The starting design is an 85-residue minibinder that lays its first strand along the N-terminal strand of its target, an IclR family transcriptional regulator from Cyanophyceae.

Target: MPFTIIAPTPGLTTRDRILELILTHPEGITVKRLSDRLNRPISMVQRCLKDLTALKIVRAKLSQDNKQWIYSPAVSNSVKID

Starting design: MEITIYIDRDSPGNLYLWVVLDKKLHLPFGGALSKKIVEKILKEIKKIIKTSNSDKEVVIRLFNLKKEVAKKYDVEYGEAIIEED

Predicted starting complex, target first:
């Protein structure tokens, strides 16, 4: 039974590649689009996003149709004028 | 059955190991894995694929291997995930 091995991409880690894509999409980007751009499983991307969210580097919100998570750069704990 | 094995960079000297079956069943084996550990796990994955008599047997044995890896290397990396279209 054949199988395919996808080797590690040289350079940045998967987490860093995800962050770079999010930073260049301030309007937000979906998990599926990240998965497609990186050619990595959606579950791996979701794990990295969980880590980035826990570090408060990115934030997630539901799309207007409430069907998918959209990730954007976090506004840190500072809120202007509040 | 289509079997894809992803190895990717977690941090310096550390790797992710993910197996995806039919682009739908995701079996995360772990992160923060050394190259030597990944090679050991990959050897067991290849053995399962080679020695199994059906796709169902491959799935069951890979699921069990994932549990063994979690115990042996003290890695809790989540449950198997079925991707919905």
């Amino acid at each position: 039974m054949p199988f395919t091995i996808i080797a590690p991409t040289p350079g940045l880690t998967t987490r860093d590649r995800i962050l770079e894509l999010i930073l260049t999409h301030p309007e937000g980007i979906t998990v599926k689009r990240l998965s497609d751009r990186l050619n990595r499983p959606i579950s791996m991307v979701q794990r990295c996003l969980k880590d980035l969210t826990a570090l408060k580097i990115v934030r997630a919100k539901l799309s207007q149709d409430n069907k998918q998570w959209i990730y954007s750069p976090a506004v840190s704990n500072s809120v202007k004028i509040d | 059955m289509e079997i894809t094995i992803y190895i990717d960079r977690d941090s310096p000297g550390n790797l992710y190991l993910w197996v995806v079956l039919d682009k739908k069943l995701h079996l995360p084996f772990g992160g923060a894995l050394s190259k030597k550990i990944v090679e050991k796990i990959l050897k067991e994955i290849k053995k399962i694929i080679k020695t199994s008599n059906s796709d169902k047997e491959v799935v069951i044995r890979l699921f069990n291997l994932k549990k063994e890896v979690a115990k042996k290397y003290d890695v809790e990396y989540g449950e198997a995930i079925i991707e919905e279209d």

The binder's Ile3, Ile5 and Ile7 make backbone hydrogen bonds with the target's Thr4 and Ile6. Its next strands cover the target's Pro41 and the helix beginning at Ile42. All structures and outcomes here are computed predictions for the interface, not measurements. Each trial edits the incumbent, the best design so far, and its edits carry forward only if the variant takes over.

## Trial 1: positions 4, 18 and 83

The binder takes isoleucine in place of Thr4, phenylalanine in place of Trp18 and asparagine in place of Glu83. Thr4 touches the target's Ile6, Glu83 its Ile42, and Trp18 its Pro41, Ser43 and Met44, hydrogen-bonding to the serine. The variant underperforms in silico. The model cannot place it reliably, so contacts offer no explanation.

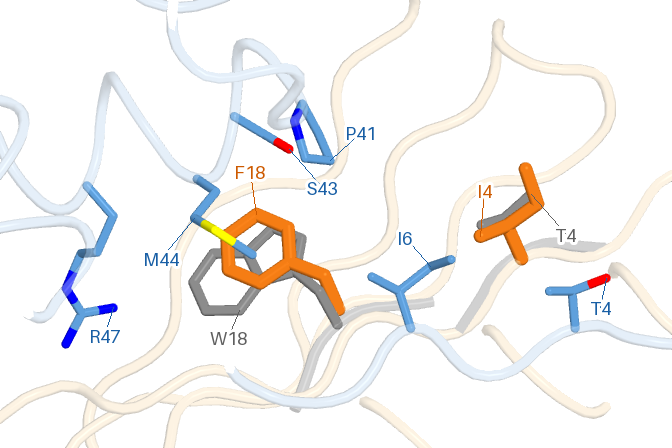
Binder edits Trp18 to phenylalanine and Thr4 to isoleucine (old side chains gray, new orange) appear with the target's Ile6, Ser43 and Met44 (blue). Only one of the repeated predictions is pictured each time, with dashes for its possible hydrogen bonds; a bond that most other predictions lack is treated as absent in the text.

## Trial 2: positions 26 and 85

Glutamate goes in place of His26, which touches the target's Pro41 and hydrogen-bonds to its Ser43, and asparagine in place of Asp85, which has no lasting contact. The pair is computed to be favorable and becomes the incumbent. Glu26 keeps the serine bond and adds bonds to the backbone of the target's Ile42 and Ser43. A helix's first turn exposes amide groups that suit a carboxylate, which probably explains the gain.

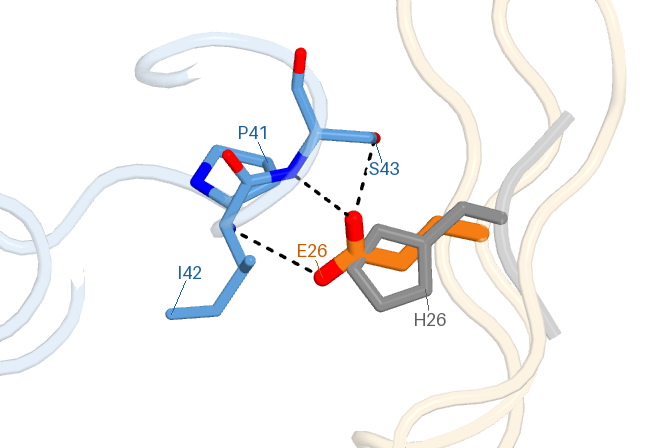
Glutamate replaces binder His26 beside the target's Pro41, Ile42 and Ser43.

## Trial 3: positions 4, 6 and 16

Isoleucine in place of Thr4 returns, with tryptophan in place of Tyr6 and serine in place of Tyr16. Tyr6 lies against the target's Ile6, Arg40 and Pro41, and Tyr16 against its Met44 and Cys48. This variant is less likely to bind, by the model. Trp6 additionally reaches the target's Asn39 and Met44, but Ser16 loses touch and binder Asp8 leaves the target's Thr9 and Arg40. No single cause stands out.

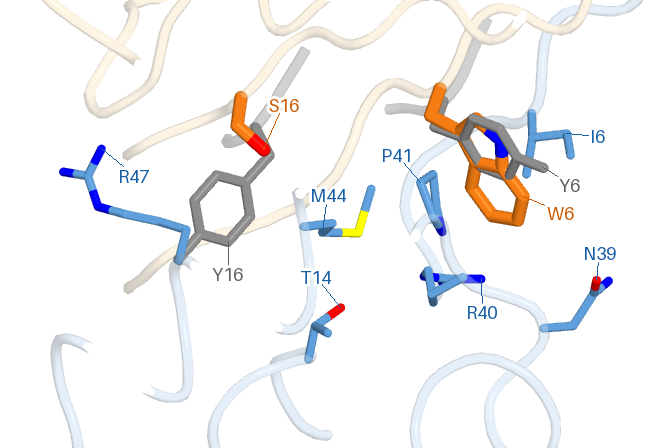
Binder edits Tyr6 to tryptophan and Tyr16 to serine appear with the target's Arg40, Pro41 and Met44.

## Trial 4: positions 4 and 28

Isoleucine in place of Thr4, beside the target's Ile6, now accompanies aspartate in place of Pro28, which has no steady partner. The edits are expected to hurt badly. Ile4 keeps the old contact, while Asp28 only grazes the target's Arg47. Losing proline's backbone restraint may matter, though the contacts cannot show this.

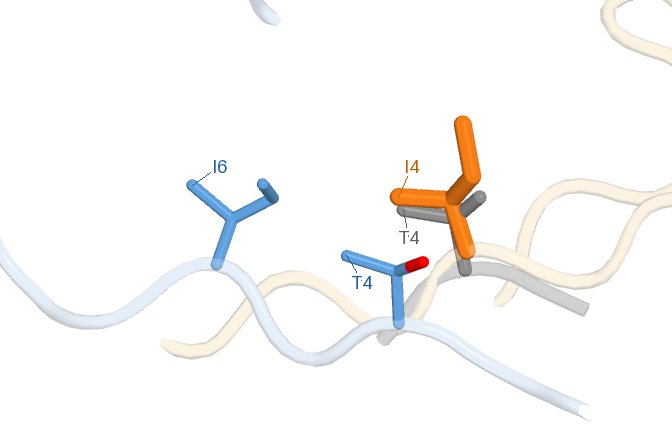
Isoleucine replaces binder Thr4 near the target's Thr4 and Ile6.

## Trial 5: positions 6, 9 and 26

This trial puts phenylalanine in place of Tyr6, lysine in place of Arg9 and histidine in place of Glu26. Tyr6 covers the target's Ile6, Arg40 and Pro41, Arg9 bonds to its Thr9 and Thr14, and Glu26 caps its helix. The variant underperforms by a wide margin in silico. Phe6 keeps the same neighbors and Lys9 bonds to the target's Gly11 and Thr14. His26 forfeits the backbone bonds at the helix tip, a plausible cost.

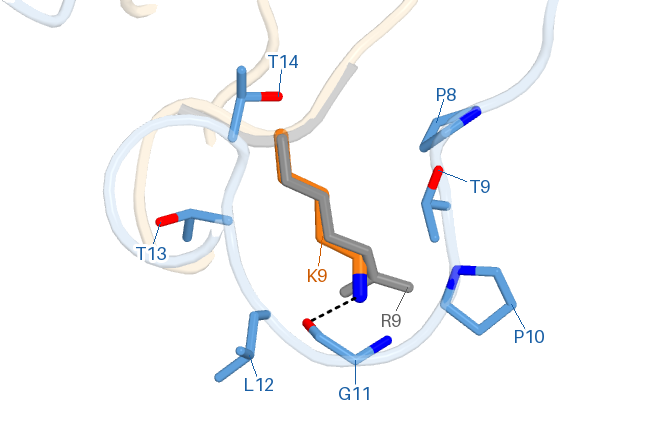
Lysine replaces binder Arg9 along the target's loop from Pro8 to Thr14.

## Trial 6: positions 4, 18 and 32

The binder receives isoleucine in place of Thr4, phenylalanine in place of Trp18 and proline in place of Ala32. Thr4 meets the target's Ile6 and Trp18 its Pro41, Ser43 and Met44, while Ala32 has no regular contact. The variant outperforms the incumbent in silico and replaces it. Ile4 makes only light contact, and Phe18 rests on the target's Ser43 and Met44 without the hydrogen bond. Binder Tyr6 gains the target's Met44, and binder Asp10 a salt bridge to its Arg47. Resettled packing or a proline-stiffened loop could be responsible.

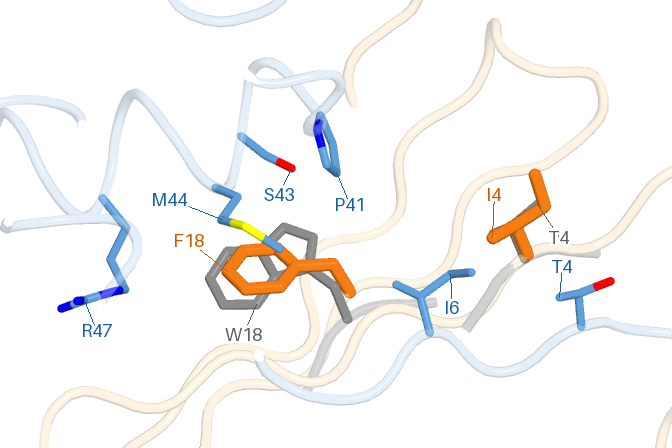
Binder edits Trp18 to phenylalanine and Thr4 to isoleucine appear with the target's Ile6, Ser43 and Met44.

## Trial 7: positions 5, 8 and 18

Lysine goes in place of Ile5, glutamate in place of Asp8 and asparagine in place of Phe18. Ile5 packs against the target's Phe3 and Ile5, Asp8 bonds to its Thr14, and both Asp8 and Phe18 touch its Met44. The combination is computed to be strongly unfavorable. No dependable arrangement emerges, perhaps because polar side chains now face two hydrophobic patches.

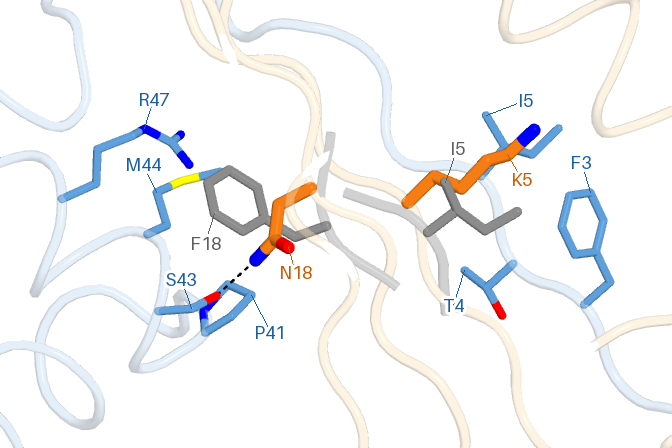
Binder edits Ile5 to lysine and Phe18 to asparagine appear with the target's Phe3, Ile5 and Met44.

## Trial 8: positions 3, 9 and 26

The edits are leucine in place of Ile3, which touches the target's Met1 and Phe3, and methionine in place of both Arg9 and Glu26. Arg9 bonds to the backbone of the target's Thr9 and Gly11, and Glu26 to its helix tip. Binding is much less likely, by the model. Leu3 loses the target's Met1, both methionines merely pack, and binder Asp10 loses its salt bridges. The missing polar contacts probably contribute.

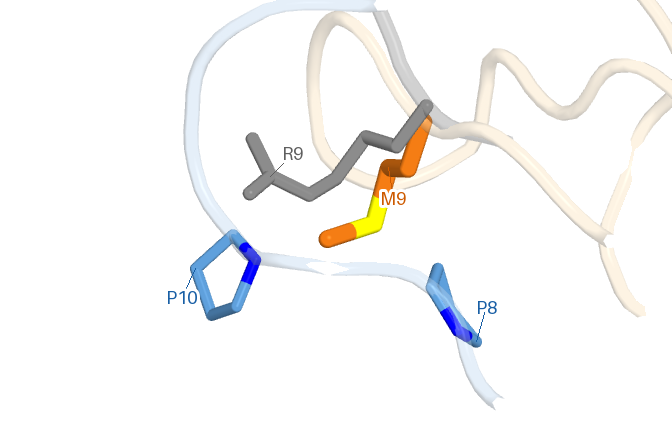
Methionine replaces binder Arg9 near the target's Pro8 and Pro10, with the old binder laid onto the new pose.

## Trial 9: positions 7, 10 and 26

Proline goes in place of Ile7, methionine in place of Asp10 and lysine in place of Glu26. Ile7 pairs with the target's Ile6, Asp10 bridges its Arg15 and Arg47, and Glu26 caps its helix. These edits are expected to hurt severely. The model finds no trustworthy pose. Each edit is suspect: proline lacks an amide hydrogen for strand pairing, methionine cannot form salt bridges, and lysine brings positive charge to the helix's positive end.

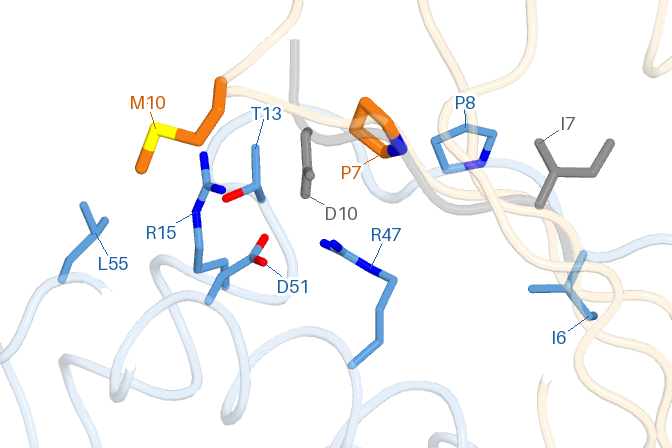
Binder edits Ile7 to proline and Asp10 to methionine, laid onto the earlier pose, appear with the target's Ile6, Arg15 and Arg47.

## Trial 10: positions 9 and 18

Here the binder has aspartate in place of Arg9, which bonds to the target's Thr9 and Gly11, and valine in place of Phe18, which covers its Ser43 and Met44. In silico, the variant underperforms heavily. Asp9 keeps only the target's Pro8, Val18 touches its Pro41 and Met44, and binder Tyr6 loses that methionine. Thinner packing there may contribute, alongside the lost loop bonds.

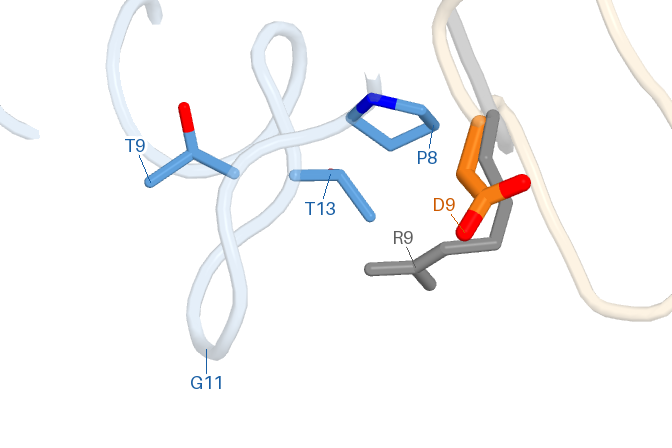
Aspartate replaces binder Arg9 near the target's Pro8, Thr9 and Gly11.

## Trial 11: positions 6 and 80

Tryptophan in place of Tyr6, which touches the target's Ile6, Arg40, Pro41 and Met44, comes with proline in place of Ala80, which has no steady contact. The pair is expected to help and forms the new incumbent. Trp6 keeps those neighbors, binder Phe18 gains the target's Arg47, and binder Ile81 its Ile42. The larger ring may fill the site better, or proline may steady the loop.

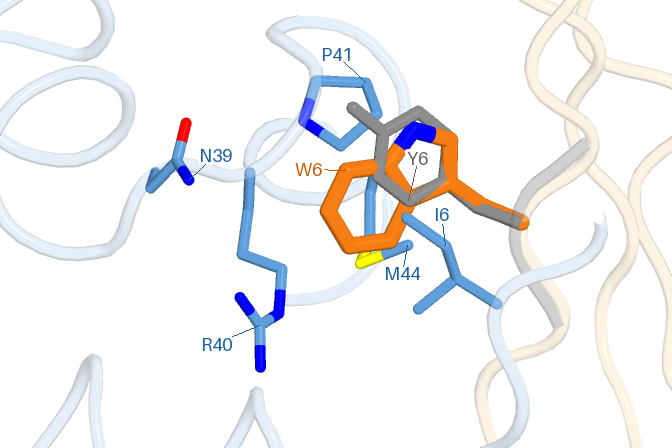
Tryptophan replaces binder Tyr6 among the target's Ile6, Arg40, Pro41 and Met44.

## Trial 12: positions 16, 28 and 81

Serine goes in place of Tyr16, aspartate in place of Pro28 and valine in place of Ile81. Tyr16 now bonds to the target's Arg47, Pro28 touches its Ser43, and Ile81 its Ile42 and Ser43. The set is computed to be unfavorable. Ser16 scarcely reaches the target's Arg47 and Val81 loses its Ile42. Asp28 forms a salt bridge to that arginine, apparently too little compensation.

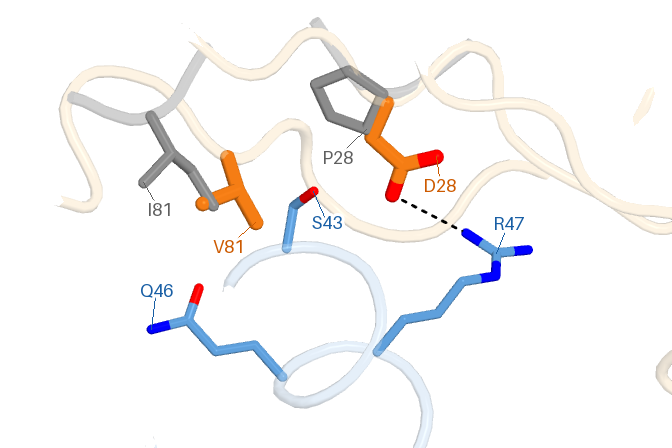
Binder edits Ile81 to valine and Pro28 to aspartate appear near the target's Ser43 and Arg47, with the old binder laid onto the new pose.

## Trial 13: positions 16 and 63

Serine in place of Tyr16, a partner of the target's Arg47, is paired with methionine in place of Phe63, which has no lasting contact. Predicted binding is about unchanged, and the incumbent stays. Ser16 only brushes the target's Arg47, while binder Gly31 gains a backbone bond to it. The tyrosine seems dispensable here.

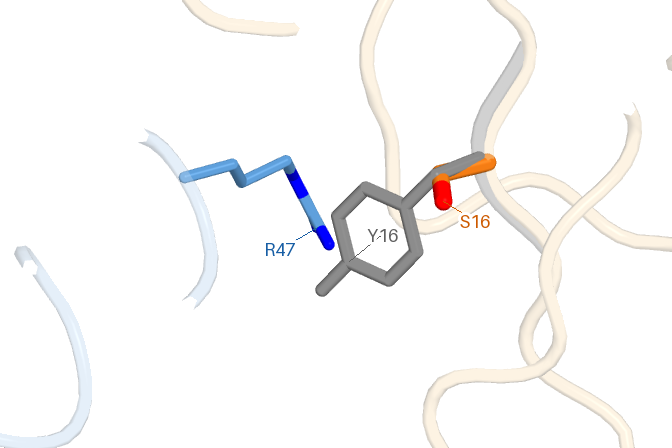
Serine replaces binder Tyr16 beside the target's Arg47.

## Trial 14: positions 28 and 81

This trial uses aspartate in place of Pro28 and valine in place of Ile81, both neighbors of the target's Ser43. By the model, the variant is less likely to bind. Val81 keeps the old contacts, and Asp28 bridges to the target's Arg47, which loses its hydrogen bond with binder Tyr16. Every variant carrying Asp28 has fallen behind, making it the likelier culprit.

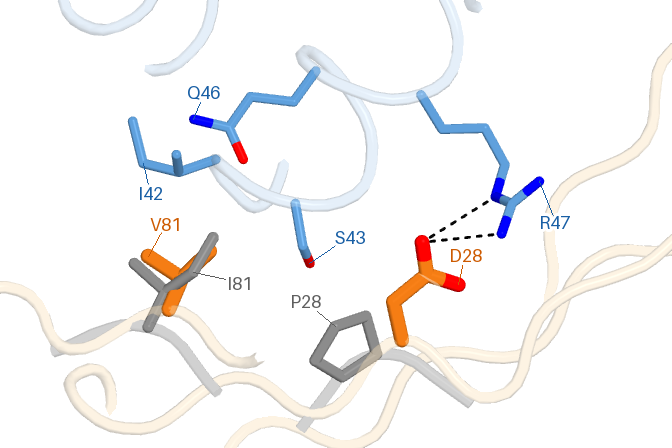
Binder edits Ile81 to valine and Pro28 to aspartate appear with the target's Ile42, Ser43 and Arg47.

## Trial 15: positions 78, 81 and 83

The binder takes valine in place of both Gly78 and Ile81, and asparagine in place of Glu83. Gly78 has no regular partner, Ile81 touches the target's Ile42 and Ser43, and Glu83 its Ile42. The variant outperforms in silico and becomes the incumbent. Contacts at these positions are unchanged and do not explain the gain. All three edits of trial 1 are now carried forward, suggesting that context matters.

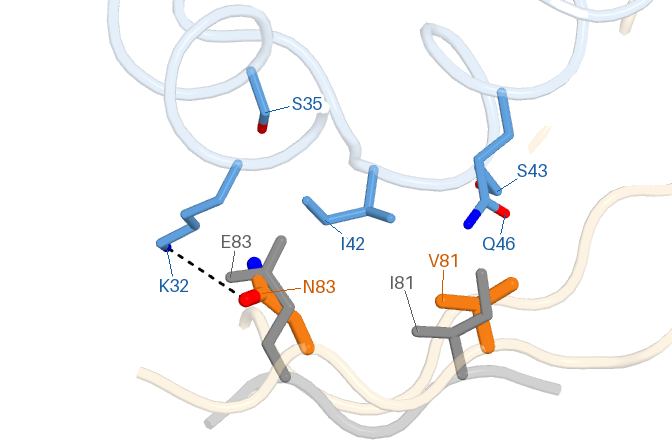
Binder edits Ile81 to valine and Glu83 to asparagine appear with the target's Ile42 and Ser43.

## Trial 16: positions 9 and 81

Glutamate goes in place of both Arg9, which bonds to the target's Thr9 and Gly11, and Val81, which touches its Ile42 and Ser43. The pair is computed to be roughly neutral and is not kept. Glu9 retains only the target's Pro8, and Glu81 its Ile42. Arginine's loop bonds therefore look optional, which shifts suspicion for trial 10 toward binder Val18.

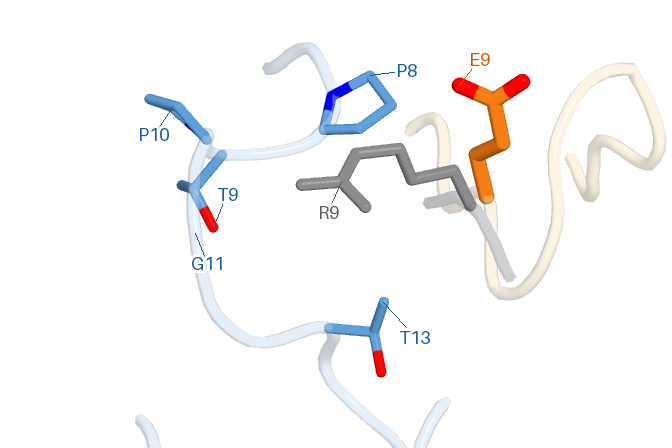
Glutamate replaces binder Arg9 near the target's Pro8, Thr9 and Gly11.

## Trial 17: positions 28, 49 and 55

Tyrosine goes in place of Pro28, phenylalanine in place of Ile49 and tryptophan in place of Asp55. Pro28 touches the target's Ser43, Ile49 its Met1 and Phe3, and Asp55 grazes its Met1. The edits are expected neither to help nor to hurt, so the incumbent stands. Tyr28 meets the target's Arg47, Phe49 its Phe3 and Trp55 its Met1, while binder Ile3 loses that methionine. The rings seem merely to exchange contacts.

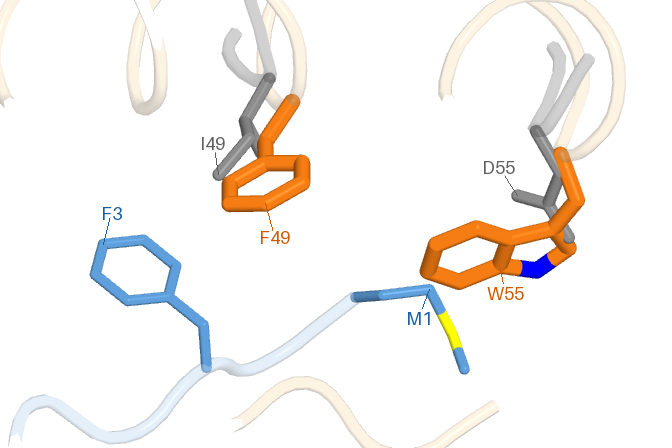
Binder edits Ile49 to phenylalanine and Asp55 to tryptophan appear with the target's Met1 and Phe3.

## What the predictions favor

The best design comes from trial 15 and far outperforms the start in silico, with a confidently predicted interface. It carries Ile4, Trp6, Phe18, Glu26, Pro32, Val78, Pro80, Val81, Asn83 and Asn85.

Final design: MEIIIWIDRDSPGNLYLFVVLDKKLELPFGGPLSKKIVEKILKEIKKIIKTSNSDKEVVIRLFNLKKEVAKKYDVEYVEPVINEN

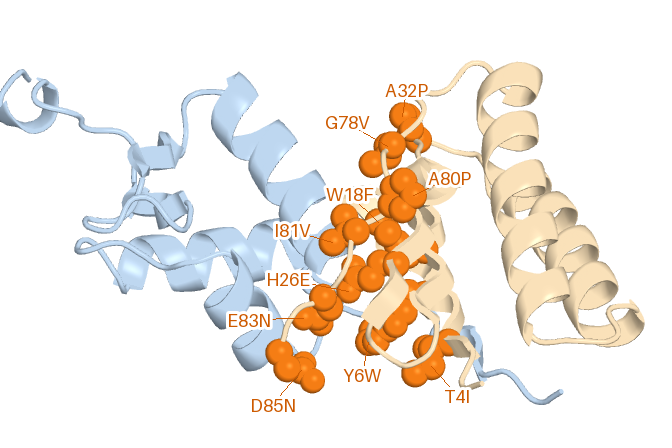
The final complex shows the target in pale blue, the binder in pale orange and side chains differing from the start as orange spheres.

The predictions favor a binder strand paired with the target's N-terminal strand, with hydrophobic residues at binder positions 3, 5 and 7 along the target's Met1 to Pro8. They favor aromatic rings at binder positions 6 and 18 around the target's Met44, glutamate at 26 against the helix tip at the target's Ile42 and Ser43, and aspartate at 10 between its Arg15 and Arg47. Binder positions 9, 16 and 81 appear more tolerant.

The predictions argue against proline within the paired strand, lysine at binder position 5, small side chains at 18, losing the carboxylate at 26, and aspartate at 28, even when it forms a salt bridge. Because every edit came in company, these preferences remain inferences.